Scientist: The target is 1-(5-phosphoribosyl)-5-[(5-phosphoribosylamino)methylideneamino] imidazole-4-carboxamide isomerase.

Target sequence: MLLIIPSLELKGGICARSIKGIAGDKYSPDPVEIAKLWRMENAKALHITDIDGAQKGYPVHLDVVRSIVSKIDIPVELGGGIRTLKDAENAISSGVYRITIGTVFIDDPEEAQKILDKFGESKVTLGINAKNFHVQIKGGEEDSCITPLSTVINAQECGFKRAIYTDVIEDEMGRRPRFDAIKLLAERSKMHLTISGGIRGLDDLLKLQEYEPLGIDSVIIGRALYENKFSCQNLWRVCEVGNFPYTAKV

Starting minibinder: MTDEEFEKILKEAYEEMLEEIKKYKAFRGWTPKDVFKEVIYALILSTDDEEFIERLKKVLEEV

Predicted complex (target, then binder):
Amino acid sequence: MLLIIPSLELKGGICARSIKGIAGDKYSPDPVEIAKLWRMENAKALHITDIDGAQKGYPVHLDVVRSIVSKIDIPVELGGGIRTLKDAENAISSGVYRITIGTVFIDDPEEAQKILDKFGESKVTLGINAKNFHVQIKGGEEDSCITPLSTVINAQECGFKRAIYTDVIEDEMGRRPRFDAIKLLAERSKMHLTISGGIRGLDDLLKLQEYEPLGIDSVIIGRALYENKFSCQNLWRVCEVGNFPYTAKV
Amino acid sequence: MTDEEFEKILKEAYEEMLEEIKKYKAFRGWTPKDVFKEVIYALILSTDDEEFIERLKKVLEEV
């Protein structure tokens, strides 16, 4: 069963995306209220990205993260700016279930290994943000020429058991996930894979579900949920009843 | 495409990857063989040419 994970991006202490079409509401950027909304829509996990943290190189919005964690009863994952063991300790102390590290794995793999060793493979995931098949680091300010495939294989050898592959979409309107890239990544990897970026509707989810035997067990959805491109009730019903793994790990 | 064109594309991609991975500590310990495999996968993802893809897959099986 494919686990659906709403994305919540923090910038300037507020949610960077506005929810479209909420009856009676203005497009409030309050991240606690948005997290509660996704929980009421039956979300089973939440992914938080600290955009300011990713750019500055240290977690910036842990106060907001703590507020979210205190108000919802589902696991929260946090990424963005976690570049040292101390950063990871601070992030875990906020009450998140799991952290995502990316830049530090590329720039300082010894420090990334310390984080992984300290908290374990169930608490630390590899985050790969790719644009045109190049891994992006430092919050998107540096375009490496490193491929996602090389990064995943190297991370698996270091003991990572989960990677989040995010396809950074330059043209958010109309672009599809690169399913051929996703399939190849899954075939090469012995990791659990979470897919993010370019998910537009149920057809894309059904396509990803075909890759479940290859280790794809979850998906992070941002834009399509915020722009109301899915019927959330239909989406969760399909995920609960279909061939999706019911017990997919977060 | 000719065998010469195919081998030239592989060689140029490989040499470029070798230079680029030196920038990052994460790839310390990668052998030339590791780099070659990754170049083949990157090329497979970068094209829709089915004949080229099949040639790349055949080379990958030999590595």

All structures and binding outcomes here are computed predictions, not measurements.

The first variant changes binder E to R at position 20 and F to L at position 27. E20, in helix 1, touches target C145, while the loop residue F27 rests against target I146, S150 and T151. Is it predicted to bind worse than the starting design, our baseline?

Colleague: Yes, it is worse, and no reliable bound structure emerges. Losing the aromatic ring may cost packing, but the two substitutions cannot be separated.

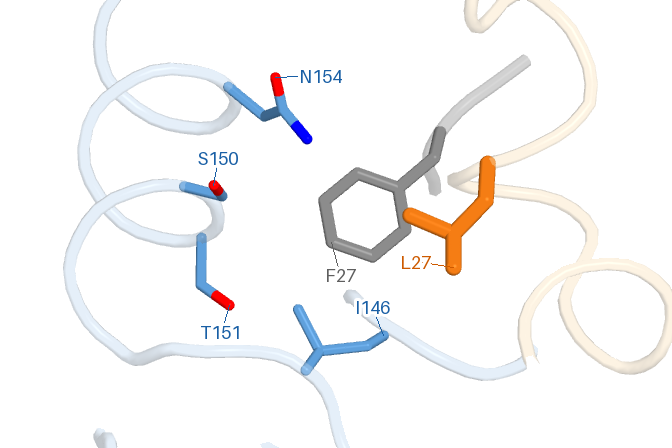
F to L at position 27, with the old side chain gray, the new one orange, and target I146, S150, T151 and N154 blue. The close-ups each come from a single predicted structure, whose polar contacts are dashed; a bond that most other predictions lack is treated as absent in the text.

Scientist: Binder E38, in helix 2, hydrogen bonds to target S150. Following E to D at position 38, how does binding compare?

Colleague: It is predicted to be comparable, so the baseline stays. D38 hydrogen bonds to target T147 and S150, while binder W30 loses its bond to target N154. The shorter acid apparently still reaches these hydroxyls.

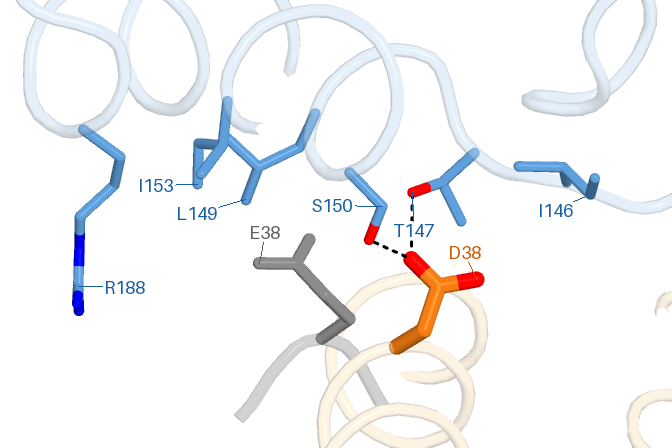
E to D at position 38, near target T147 and S150.

Scientist: Binder L45, in helix 2, contacts target F133, A181 and L184, and its backbone hydrogen bonds to target R178. Is predicted binding better with L to Y at position 45?

Colleague: Yes, far better, and this becomes the baseline. Y45 keeps those contacts and adds target D180. Binder M17, I44 and S46 gain contacts with target C145, R178 and N132 respectively, though binder Y24 and A26 lose some. The larger ring probably covers this mostly hydrophobic patch more fully.

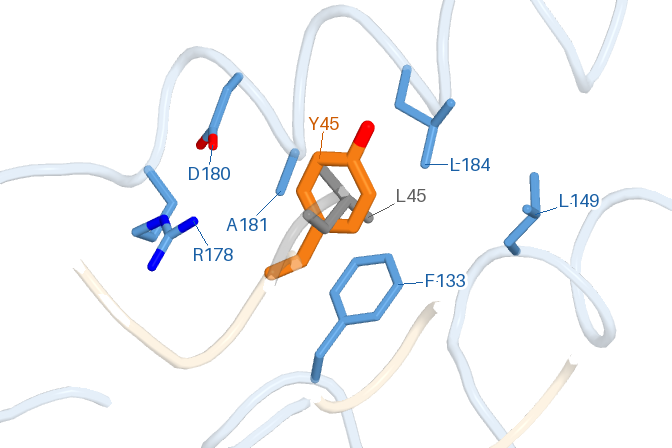
L to Y at position 45, among target F133, D180, A181 and L184.

Scientist: In the binder's loop, Y24 touches target I106, I137 and S144 and hydrogen bonds to E142. Binder Y45 covers the F133 patch. Does binding survive Y to Q at position 24 with Y to K at position 45?

Colleague: No, it is predicted to weaken greatly, with no dependable placement of the binder. Both rings are gone, and lysine probably suits a hydrophobic patch poorly, but neither substitution can be blamed alone.

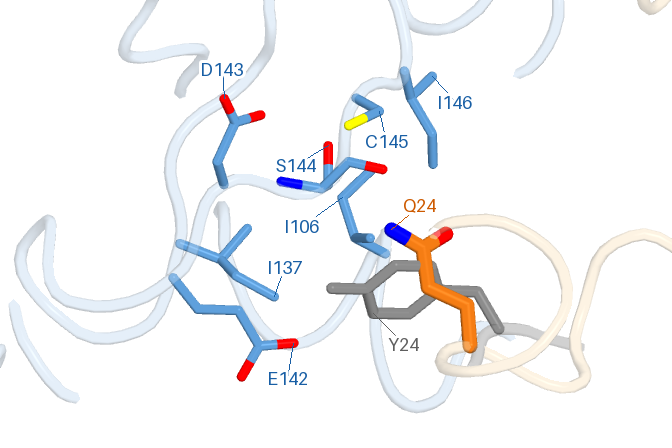
Y to Q at position 24, overlaid on the earlier pose beside target I106, I137, E142 and S144.

Scientist: Binder A42, in helix 2, only grazes target N132, F133, H134 and T147. Is a variant with A to K at position 42, plus Y to L at position 45 on the F133 patch, a poorer binder?

Colleague: Yes, a far poorer one in the prediction. K42 touches target T147 and hydrogen bonds to the C145 backbone, but L45 lacks the contacts with target D180 and R178, and binder Y41 loses target L184 and R188. Undoing the earlier tyrosine gain probably contributes, while lysine's share is unclear.

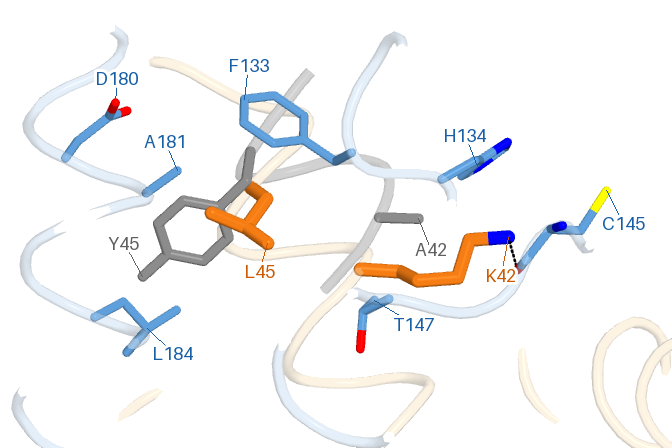
Y to L at position 45 and A to K at position 42, with target F133, C145, T147 and L184.

Scientist: In the baseline, binder F27 leans on target I146. Is the variant with F to P at position 27 worse at binding?

Colleague: Yes, it is predicted to be far worse, with no trustworthy pose. Proline removes the aromatic surface and constrains the backbone, and either could unsettle the loop.

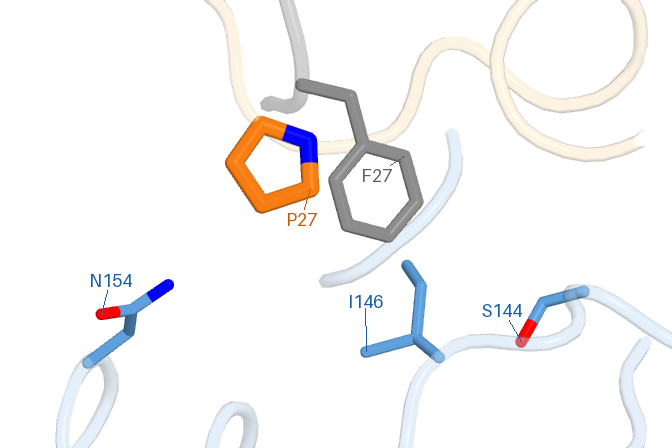
F to P at position 27, overlaid on the earlier pose near target S144, I146 and N154.

Scientist: Following A to G at position 42, where the binder's alanine just brushes the target, how does binding compare?

Colleague: The modelled binding is comparable, and the substitution is not kept. G42 also makes little contact, and binder E38 picks up target I146. The methyl group seems dispensable.

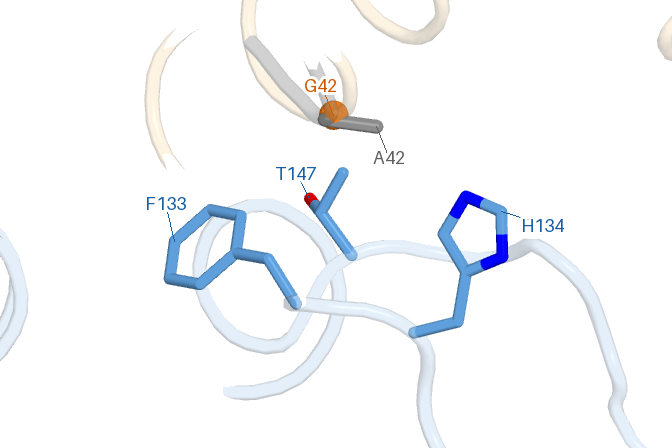
A to G at position 42, facing target F133, H134 and T147.

Scientist: Binder S46, at the end of helix 2, touches target N132. Is binding better with S to Q at position 46?

Colleague: No, it is predicted to be about the same, so serine stays. Q46 adds hydrogen bonds to target H134 and the N132 backbone. These may only repay the cost of shedding water and ordering a longer side chain.

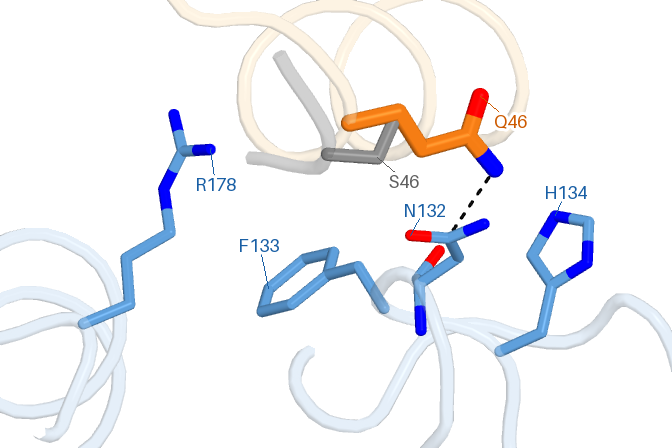
S to Q at position 46, beside target N132 and H134.

Scientist: Binder Y24 lies against target I106, I137 and S144 and bonds to E142. Does binding survive Y to R at position 24 intact?

Colleague: Yes, it is predicted to hold, without improving on the baseline. R24 forms salt bridges with target D107 and E142 and still touches S144. Charge pairing plausibly compensates for the lost hydrophobic contacts.

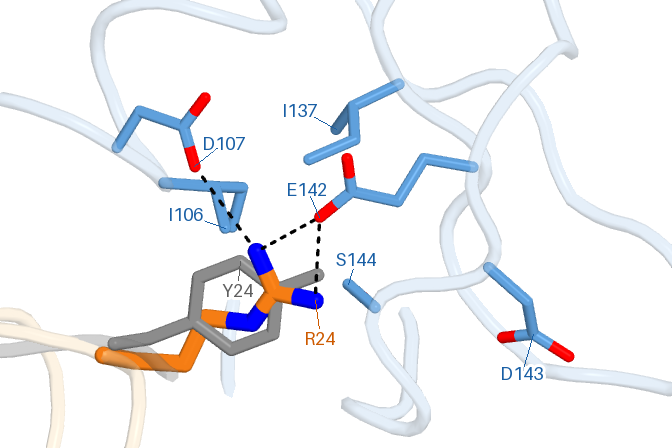
Y to R at position 24, with target D107, E142 and S144.

Scientist: Binder E38 now hydrogen bonds to the target's T147 backbone and its T147 and S150 side chains. Does E to H at position 38 make a poorer binder?

Colleague: Yes, far poorer by prediction, and its position on the target is uncertain. A carboxylate can accept several hydrogen bonds at once, which a bulkier, mostly neutral imidazole probably cannot match here.

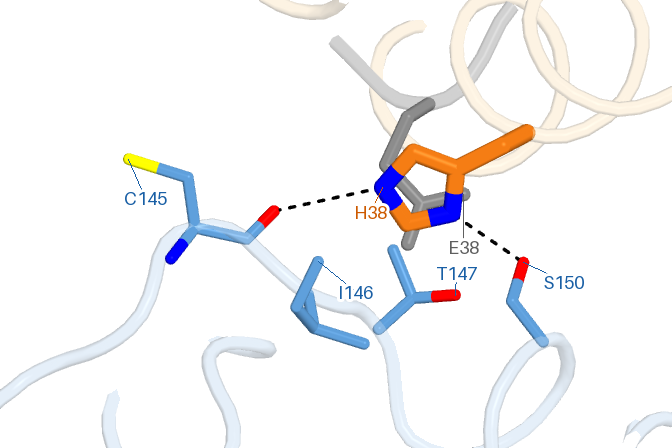
E to H at position 38, near target T147 and S150.

Scientist: Take E to D at position 38, at that same polar site, together with A to G at position 42, where contact is slight. Is this variant worse at binding?

Colleague: No, it is predicted to be better, and both substitutions join Y45 in the baseline. D38 preserves the hydrogen bonds, and G42 still hardly meets the target. Binder M17 and Y24 gain contact with target I146, and binder A26 with target P109. Each substitution was neutral alone, although D38 was tried before Y45 arrived. Together, the smaller residues may let the binder settle closer.

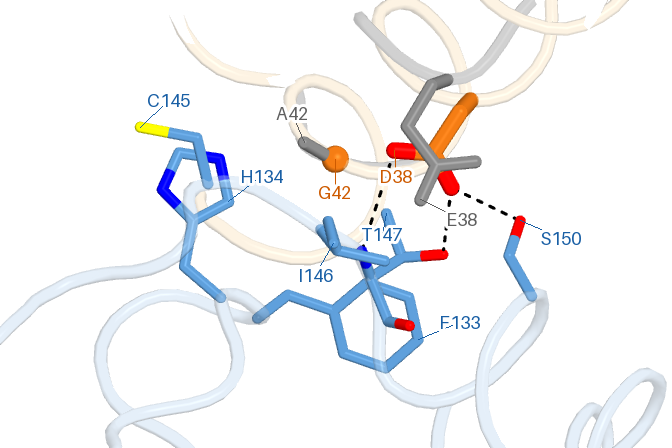
E to D at position 38 and A to G at position 42, with target F133, I146, T147 and S150.

Scientist: Binder F27 now contacts target I106, I146, S150, T151 and N154. Binder Y41, in helix 2, touches target L149 and L184 and hydrogen bonds to R188. Following F to I at position 27 and Y to F at position 41, how does binding compare?

Colleague: It is predicted to be far worse than the baseline, with no credible bound arrangement. Losing the ring at 27, the hydroxyl at 41, or both could be responsible.

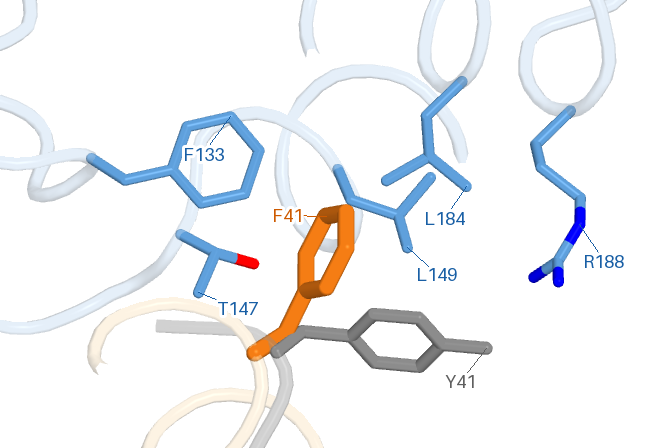
Y to F at position 41, overlaid on the earlier pose beside target L149, L184 and R188.

Scientist: Binder E16, in helix 1, has no consistent target contact. Is binding better with E to I at position 16?

Colleague: No, the prediction is about the same, so glutamate stays. Isoleucine makes no lasting contact either, suggesting that this position lies outside the interface.

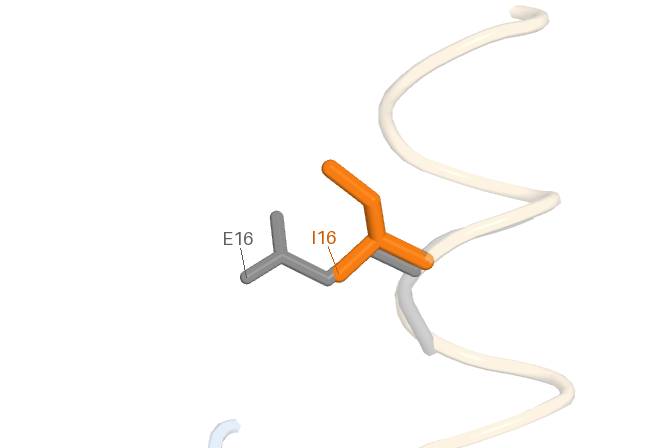
E to I at position 16, with no target residue close enough to draw.

Scientist: Does binding survive F to N at position 27, where the binder's ring sits among target I106, I146, S150, T151 and N154?

Colleague: No, predicted binding weakens sharply, and the binder cannot be placed reliably. A small polar amide probably cannot replace the ring's broad packing surface.

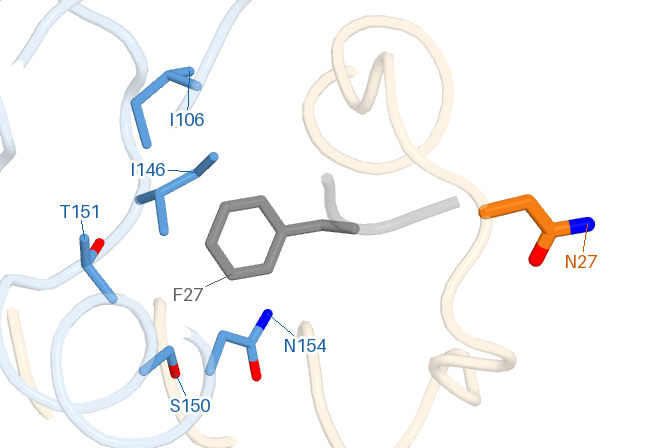
F to N at position 27, overlaid on the earlier pose among target I106, I146, T151 and N154.

Scientist: Binder S46 still touches target N132. Is the variant with S to D at position 46 a poorer binder?

Colleague: Yes, it is expected to be poorer. D46 only skims target N132 and R178. Binder A26 gains a backbone bond to target I106 but loses one to N154, and binder I21 and F27 lose target I146 and S150 respectively. Since glutamine was tolerated, the trouble may be a poorly paired charge rather than size.

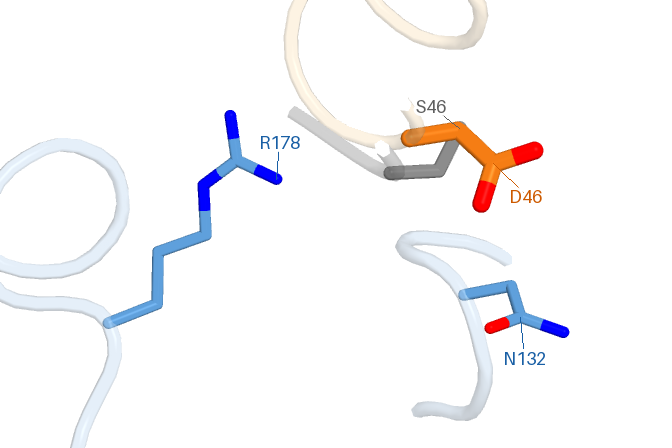
S to D at position 46, near target N132 and R178.

Scientist: Which design is best overall?

Colleague: The one carrying D38, G42 and Y45, which is predicted to bind far better than the start, with a confidently modelled interface.

Its sequence: MTDEEFEKILKEAYEEMLEEIKKYKAFRGWTPKDVFKDVIYGLIYSTDDEEFIERLKKVLEEV

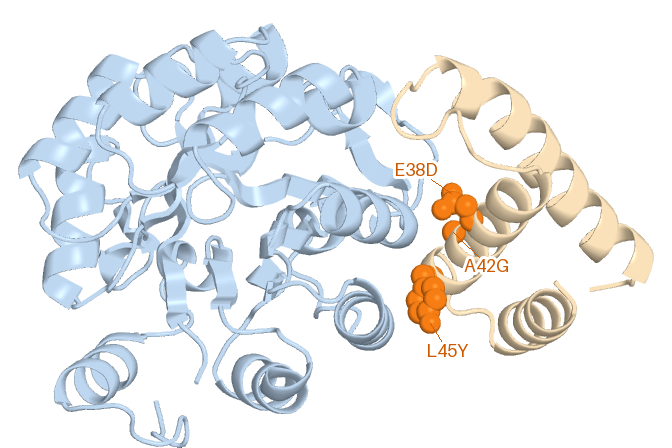
The final complex, with the target pale blue, the binder pale orange and side chains that differ from the start as orange spheres.

Scientist: What does this target want from a binder?

Colleague: The predictions favor two aromatic anchors: binder Y45 on target F133, A181 and L184, and binder F27 against target I146 and its neighbors. They also favor an acid at binder position 38 for target T147 and S150, best as aspartate paired with glycine at 42. Binder Y41 meets target L149, L184 and R188, though it is never changed alone. On the binder, position 24 accepts tyrosine or arginine, and 46 serine or glutamine. The predictions argue against histidine at 38, aspartate at 46, and giving up either anchor, since every variant that replaces F27 or Y45 fares worse.